Client: The target is a MADF domain-containing protein from Pancrustacea: MAQKTSAKEKEREFISECIQLYRDLPALWNVKSKLYHDRDKKSMAYDLLLSKYQEMFPKANKDDLKKKFNALRTNYRKELKKHMDSMKSGASADSIYEPTLWYYSDMNFIHYQEMACDSESSMDITQNSDTQNSVEDDVEQNTVCL

The starting minibinder is: MSVKEIRSLFNKLIKREEKKIDELIELVKKARKEGKINAKEDFDLQLRLFKAAVPLERFDRKMQFIFDILEKQ

Computed backbone of the complex, before any changes:
């Protein structure tokens, strides 16, 4: 039986697509990137993300976009903290808080970058086991046909 | 060839690739302005070119770290 996608599900799917584009634009979130510190590249990245965002929210401007993504990041950080705190107190996997935020896995790439800021300053790479397994395939899959 | 000389050559090559990407982005913007490509083509090409800069920067950063180590010796 075919089911109609609700307006809420369509919006969530769209926001997830915007988050995936945001991940591909490290100028907007990766403080270690030269692109983040390049004013022109950051502006270009915001223009690309806004162009996508306006497909569903045609009246949105850059400030609306920035506010939306700030809220997404803030809520993600709250869920991450609950998850991390539960790991410190739990003796078993069954006691670990499982995030319920619907875009949590979409936003998880920010966690790697926050952890990696200090670790990339050294040769020691022992801390990377949980962050790197799938990311590069998502970013590079179709982009280098040229 | 010394580590320092290899590093200097590497830096020049990276800058050249960065400049090529920037020049291609400007050509895409010009083509859009002149009506030679549509809005979807413009978006897709600019995004792909922007994304090409990411692995280039990652490679550059890894090599700078290696050069730092080798120059300490």
């Amino acid at each position: 039986m075919a089911q109609k996608t609700s307006a809420k599900e369509k919006e969530r799917e769209f926001i997830s697509e915007c988050i995936q584009l945001y991940r591909d634009l490290p100028a907007l979130w990766n403080v270690k990137s030269k692109l983040y510190h390049d004013r022109d590249k950051k502006s270009m990245a915001y223009d690309l993300l806004l162009s996508k965002y306006q497909e569903m929210f045609p009246k949105a401007n850059k400030d609306d976009l920035k506010k939306k993504f700030n809220a997404l990041r803030t809520n993600y950080r709250k869920e991450l903290k609950k998850h991390m705190d539960s790991m410190k107190s739990g003796a078993s996997a069954d006691s670990i808080y499982e995030p319920t935020l619907w875009y949590y896995s979409d936003m998880n790439f920010i966690h790697y970058q926050e952890m990696a800021c200090d670790s990339e300053s050294s040769m020691d790479i022992t801390q990377n086991s949980d962050t790197q397994n799938s990311v590069e395939d998502d970013v590079e899959q179709n982009t280098v046909c040229l | 060839m010394s580590v320092k000389e290899i590093r200097s050559l590497f830096n020049k090559l990276i800058k050249r690739e960065e400049k090529k990407i920037d020049e291609l982005i400007e050509l895409v913007k010009k083509a859009r302005k002149e009506g030679k490509i549509n809005a979807k083509e413009d978006f897709d090409l600019q995004l792909r070119l922007f994304k090409a800069a990411v692995p280039l920067e990652r490679f550059d950063r890894k090599m700078q770290f290696i050069f730092d180590i080798l120059e300490k010796q």

Consultant: All the structures and binding outcomes here are computed, and none is measured.

Client: What does Q46->M do in the binder?

Consultant: It is predicted to bind better. On the binder's second helix, Q46 lies against target M44, while methionine reaches target L48 in a shifted pose. A nonpolar side chain plausibly suits this hydrophobic patch better than an amide. This mutant becomes the best design so far.

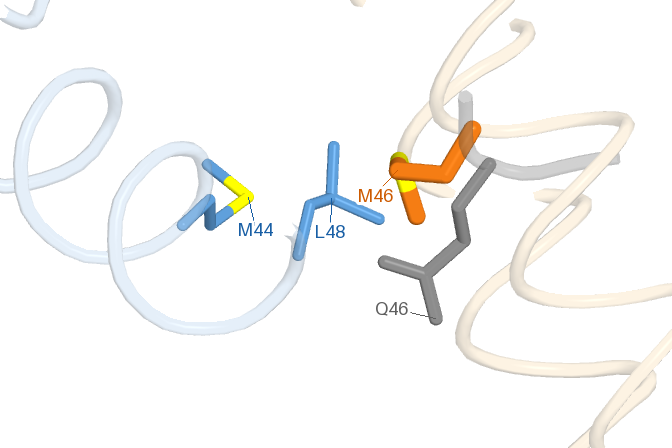
Q46->M near target M44 and L48, with the old side chain gray, the new one orange and target residues blue. Only one of the repeated predictions is pictured each time, with dashes for its possible hydrogen bonds; a bond that most other predictions lack is treated as absent in the text.

Client: Building on that, what about I25->T/F50->Y?

Consultant: The prediction is essentially unchanged, so neither is kept. On the first helix, threonine retains isoleucine's contact with target M44 but loses target K41. Tyrosine stays in F50's largely hydrophobic site, also losing K41 but adding target P26 and a hydrogen bond to the backbone of target A27. Gains and losses may cancel.

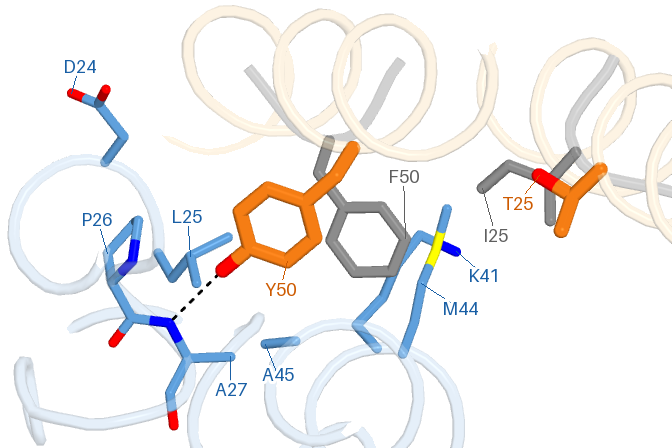
I25->T/F50->Y with target residues including A27, K41 and M44.

Client: And I25->N/E57->A?

Consultant: That is a large predicted loss, with no reliable bound arrangement. Asparagine puts a polar group where I25 meets target K41 and M44. Alanine cannot make E57's hydrogen bonds to target S33 and the backbone of target K34. Either could be responsible.

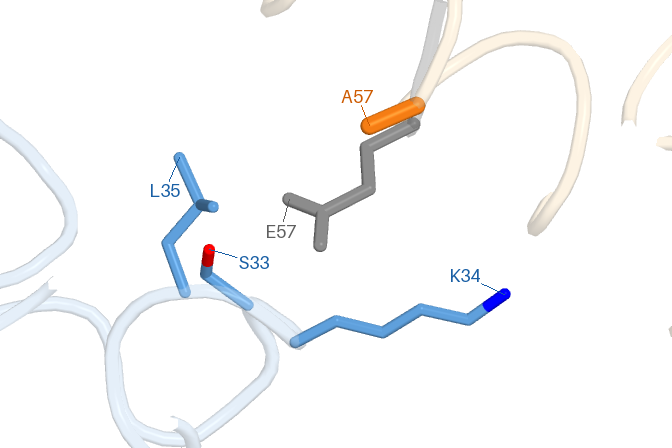
E57->A laid onto the earlier pose, near target S33, K34 and L35.

Client: How does R61->K/Q64->P fare?

Consultant: It falls far behind in the prediction. Binder R61 hydrogen-bonds to the backbone of target K32, a residue the lysine only grazes. Position 64 has no lasting target contact either way, but proline could disturb the second helix. The shifted pose also brings binder K15 near the like charge of target K34.

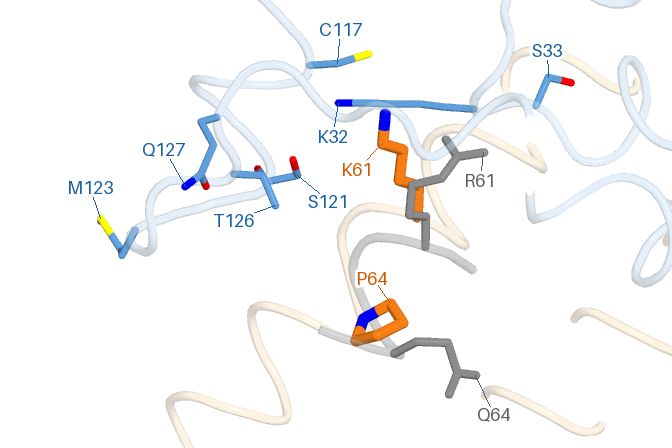
R61->K/Q64->P with target residues including K32, S33 and M123.

Client: What about R58->Y?

Consultant: It is predicted to be neutral and is not adopted. The pose moves, but neither side chain makes consistent contact with the target from this spot on the second helix.

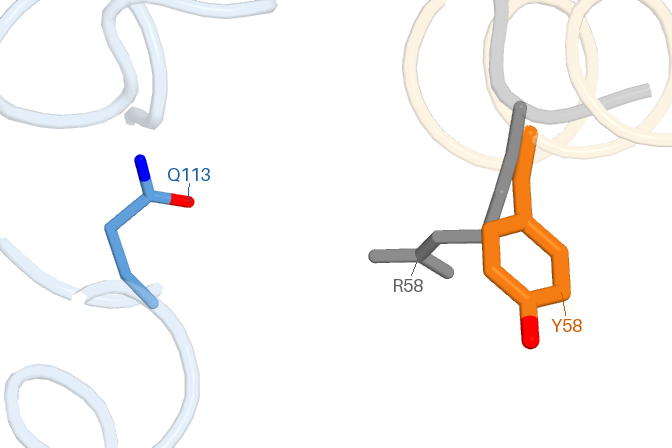
R58->Y beside target Q113.

Client: What happens with D22->E?

Consultant: The mutant is predicted to bind worse. Both acids form a salt bridge from the first helix to target K41, so the contacts do not explain the loss. The pose shifts, perhaps to accommodate glutamate's extra carbon.

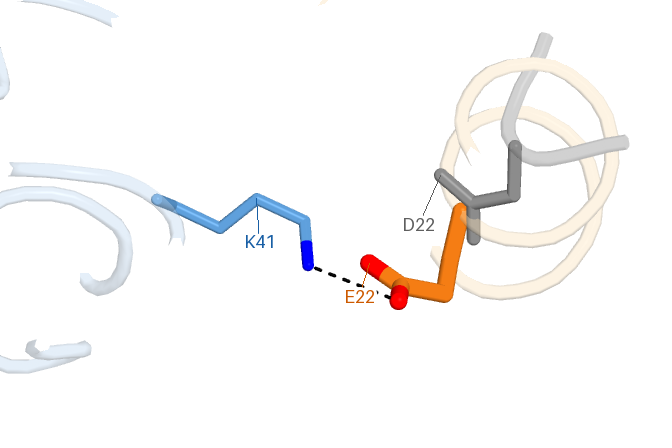
D22->E beside target K41.

Client: And F43->L/R61->Y?

Consultant: The pair is predicted to be strongly deleterious. Binder F43 spans target L21, L48 and S51, whereas the smaller leucine reaches only L48. Tyrosine loses R61's hydrogen bond to the backbone of target K32 and hardly meets that residue. Both ends of the second helix's contact face thus give something up.

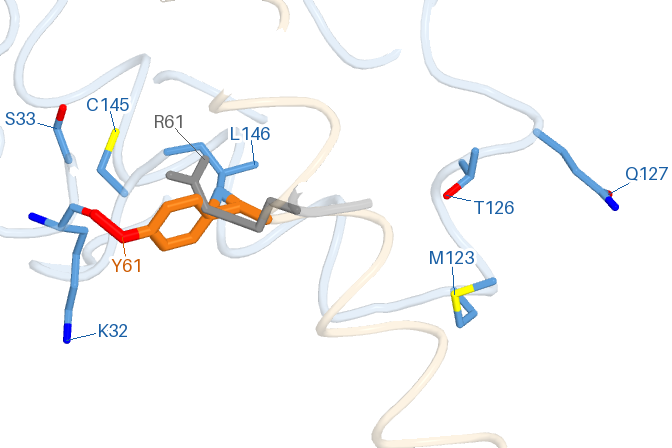
R61->Y with target residues including K32, S33 and M123.

Client: What does K51->P/R61->K give?

Consultant: A large predicted loss, and no dependable model of the complex. Proline removes binder K51's salt bridge to target D24 and probably distorts the middle of the second helix. R61's hold on target K32 is also at stake, so the effects cannot be separated.

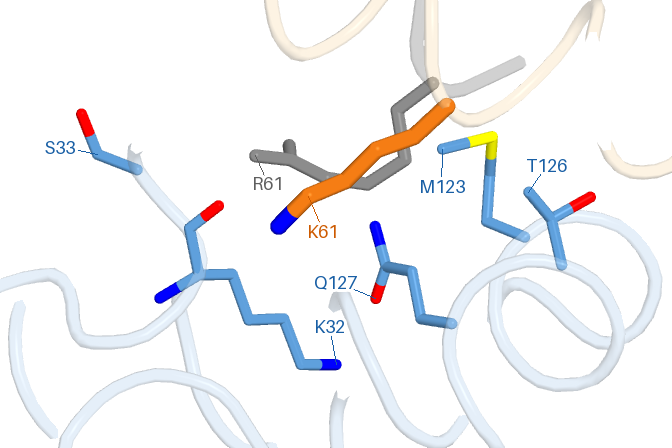
R61->K laid onto the earlier pose, with target residues including K32 and S33.

Client: How about F10->H/E57->D?

Consultant: This mutant comes out ahead in the prediction and is now the best design so far. Aspartate keeps both hydrogen bonds, to target S33 and the backbone of target K34, while position 10 on the first helix stays off the interface. In the adjusted pose, binder L47 gains target L48, binder F50 gains target A27, and binder M46 trades L48 for target M44. The shorter acid may seat the helix better, though histidine could contribute indirectly.

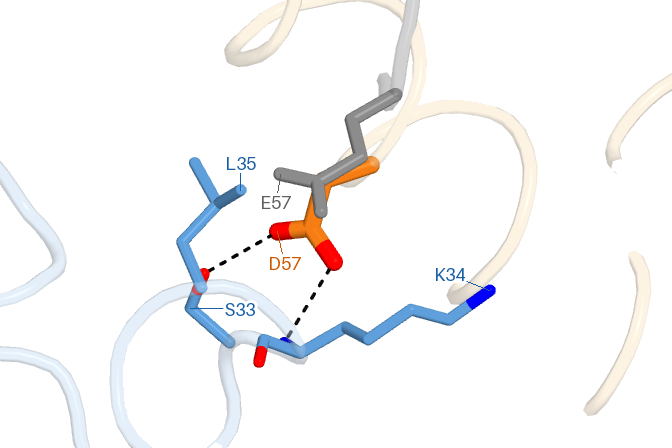
E57->D near target S33, K34 and L35.

Client: From there, what about M46->D/F50->Y?

Consultant: It is predicted to bind much worse. Aspartate still touches target M44, but sets a charge against a nonpolar side chain. Tyrosine again hydrogen-bonds to the backbone of target A27 and loses target K41. Since F50->Y appeared in a neutral mutant earlier, aspartate is the likelier cause, though neither is isolated.

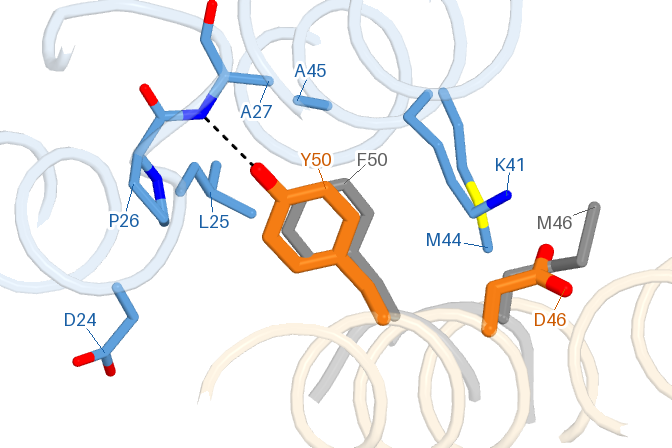
M46->D/F50->Y with target residues including A27, K41 and M44.

Client: And R58->L?

Consultant: The predicted loss is large, and the binder finds no convincing placement. R58 has no stable target contact in the best design so far, and tyrosine was tolerated here earlier, so the contacts leave this unexplained.

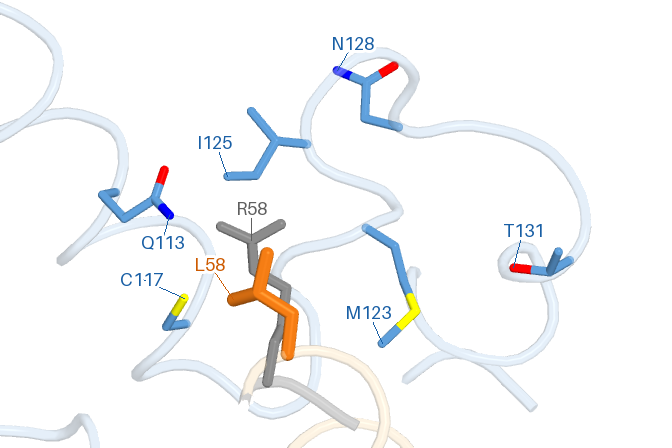
R58->L with target residues including Q113, C117 and M123.

Client: What comes of D57->N/R58->Y?

Consultant: It lands far behind in the prediction. Asparagine loses D57's hydrogen bonds and only brushes target S33 and K34, while tyrosine makes no lasting contact. Binder F50 also slips off target A27 and L35. The earlier neutral result for R58->Y suggests that the carboxylate at 57 matters, although that result came in a different background.

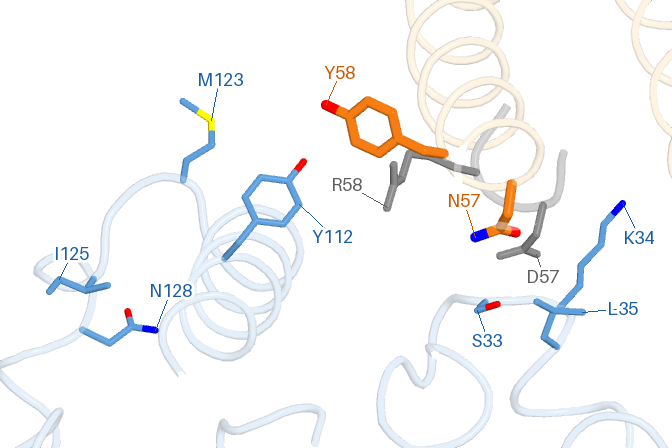
D57->N/R58->Y with target residues including S33, K34 and L35.

Client: What about K51->E/R61->M?

Consultant: That is a predicted loss. Glutamate gives up the salt bridge to target D24, whose negative charge would be expected to repel it. R61 now rests against target K32 and S33, and methionine keeps only K32. Binder L47 also loses target L21.

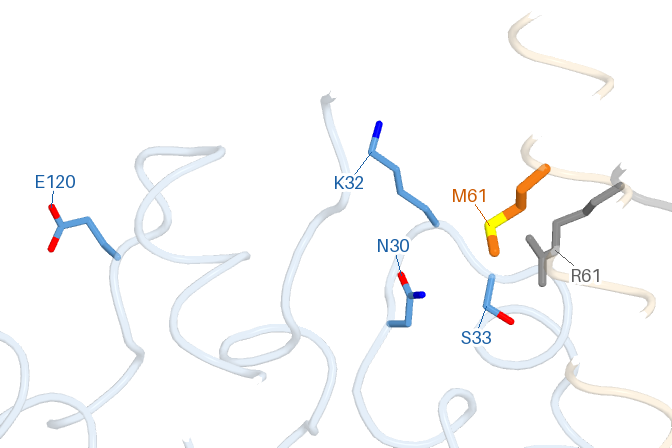
R61->M with target residues including N30, K32 and S33.

Client: And R61->M alone?

Consultant: It is predicted to be strongly deleterious. Methionine again touches target K32 but not S33, and the binder shifts, with its F50 leaving target A27 and L35. Arginine's long, polar side chain may help position the helix against this loop. The contacts do not explain why the loss is smaller alongside K51->E.

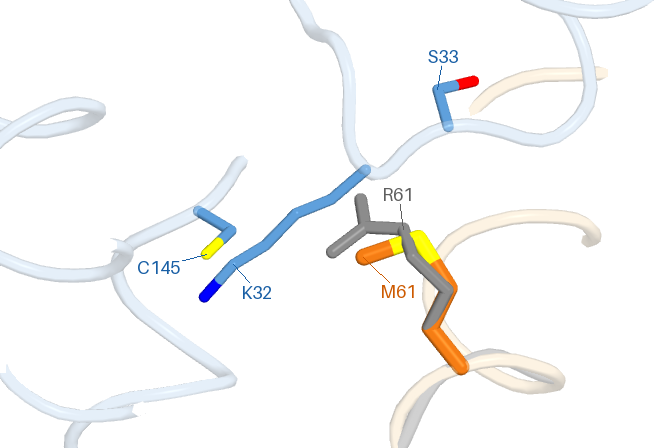
R61->M with the old binder laid onto the new pose, near target K32, S33 and C145.

Client: How does D22->F/D60->E do?

Consultant: Predicted binding is much worse. Phenylalanine lies against target K41 but cannot replace the salt bridge. On the second helix, glutamate preserves D60's salt bridge to target K34. The lost charge pair is the more obvious suspect, but lengthening residue 60 could also contribute as the pose shifts.

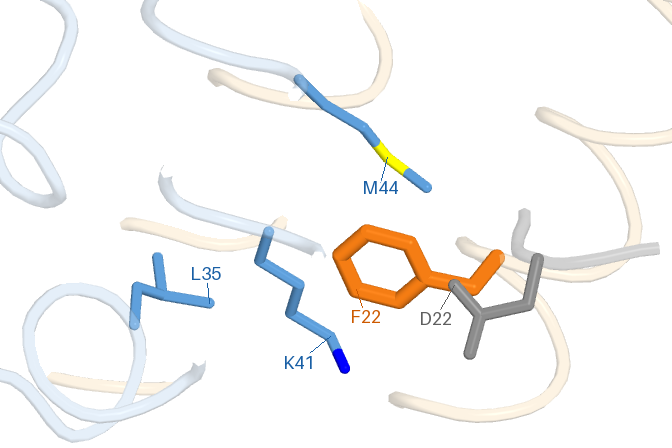
D22->F near target L35, K41 and M44.

Client: What about L47->Q/K51->Q?

Consultant: The two bring a large predicted loss. Binder L47 contacts target L21 and L48, and the polar glutamine retains only L48. Glutamine at 51 loses the salt bridge to target D24. Hydrophobic contact and charge pairing are reduced together, so their shares are unknown.

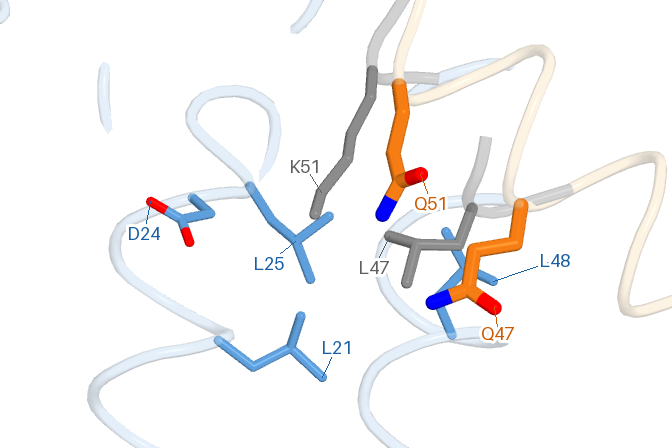
L47->Q/K51->Q near target L21, D24, L25 and L48.

Client: And A53->W?

Consultant: It comes out behind in the prediction. Alanine on the second helix touches target L35, and tryptophan adds target K41. However, binder F50 loses target A27 and L35, and binder L47 loses target L48. The bulky ring probably displaces its neighbors from their better fit.

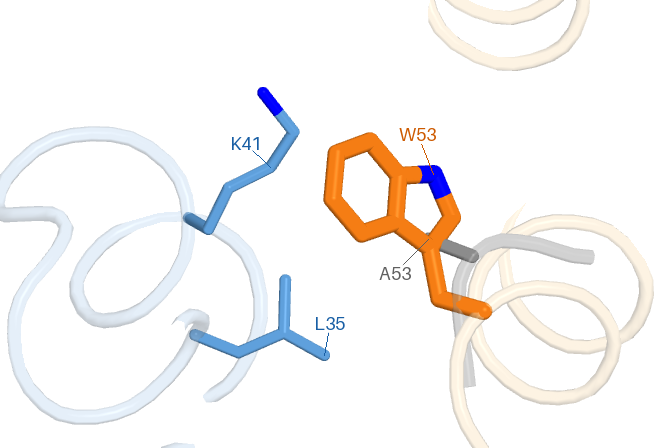
A53->W beside target L35 and K41.

Client: What does D22->P/I25->L do?

Consultant: It is predicted to bind far worse, with no trustworthy pose. Proline removes the salt bridge to target K41 and may kink the first helix. Leucine is a milder change where I25 meets target M44, but its own effect is unknown.

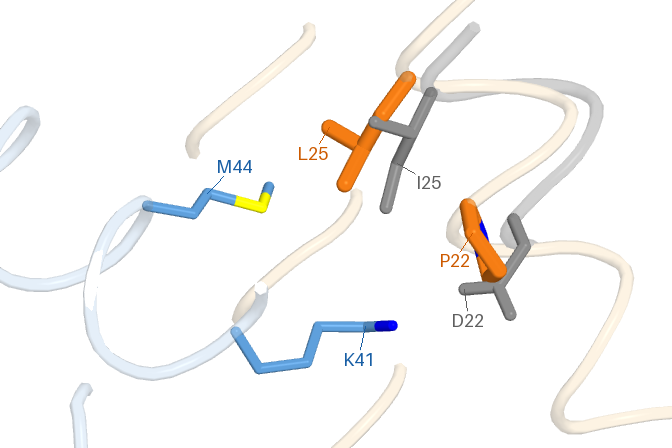
D22->P/I25->L laid onto the earlier pose, near target K41 and M44.

Client: What about L9->E/P55->R?

Consultant: This is a predicted gain, and both substitutions are kept. Neither position holds a steady target contact before or after, yet binder F50 gains target L48 and binder V54 gains target L35. Removing proline may regularize the second helix between interface residues, but glutamate on the first helix could also contribute.

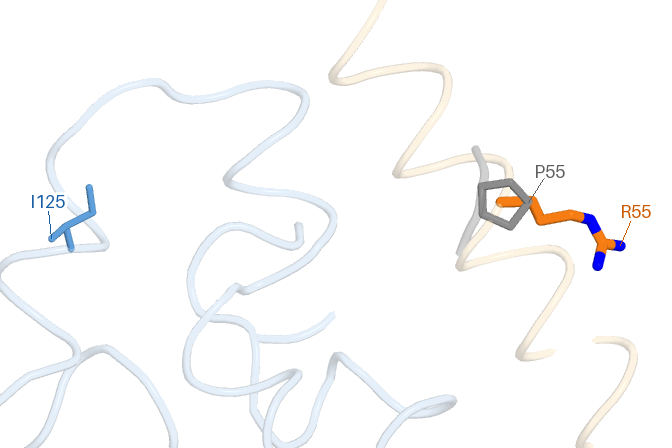
P55->R beside target I125.

Client: Which design is best overall?

Consultant: The one carrying L9->E/F10->H/Q46->M/P55->R/E57->D. It is predicted to bind far better than the start, with a confidently modelled interface.

Its sequence is: MSVKEIRSEHNKLIKREEKKIDELIELVKKARKEGKINAKEDFDLMLRLFKAAVRLDRFDRKMQFIFDILEKQ

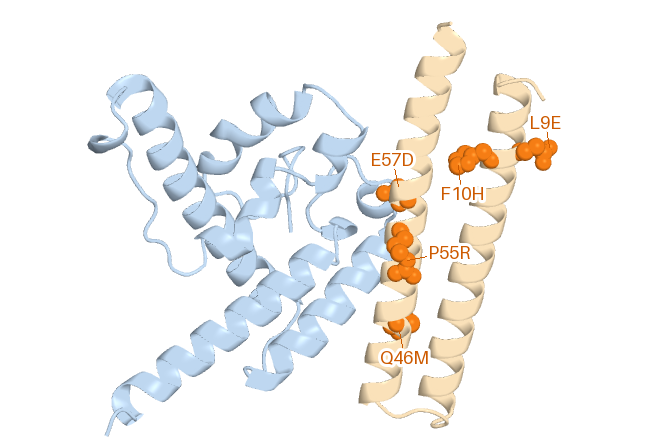
The final complex, with the target pale blue, the binder pale orange and side chains that differ from the start as orange spheres.

Client: So what does this target want from a binder?

Consultant: The predictions favor a hydrophobic center. Binder F50 sits among target L25, A27, L35, K41, M44, A45 and L48. Around it, the binder's F43 and L47 cover target L48, its I25 and M46 meet target M44, and its small A53 and V54 meet target L35.

At the rim, they favor matched charges: binder D22 with target K41, binder E18 and D60 with target K34, and binder K51 with target D24. Aspartate at 57 hydrogen-bonds to the target's S33 and K34 backbone. Arginine is worth keeping at 61, although it has no steady contact in the final model, and at 58, where it ends up paired with target E114.

The predictions disfavor bulk at 53, a longer acid at 22, and methionine at 61 or leucine at 58. Evidence from paired substitutions also argues against prolines within the helices, polar residues at 46 or 47, and removing the charges at 22, 51 or 57.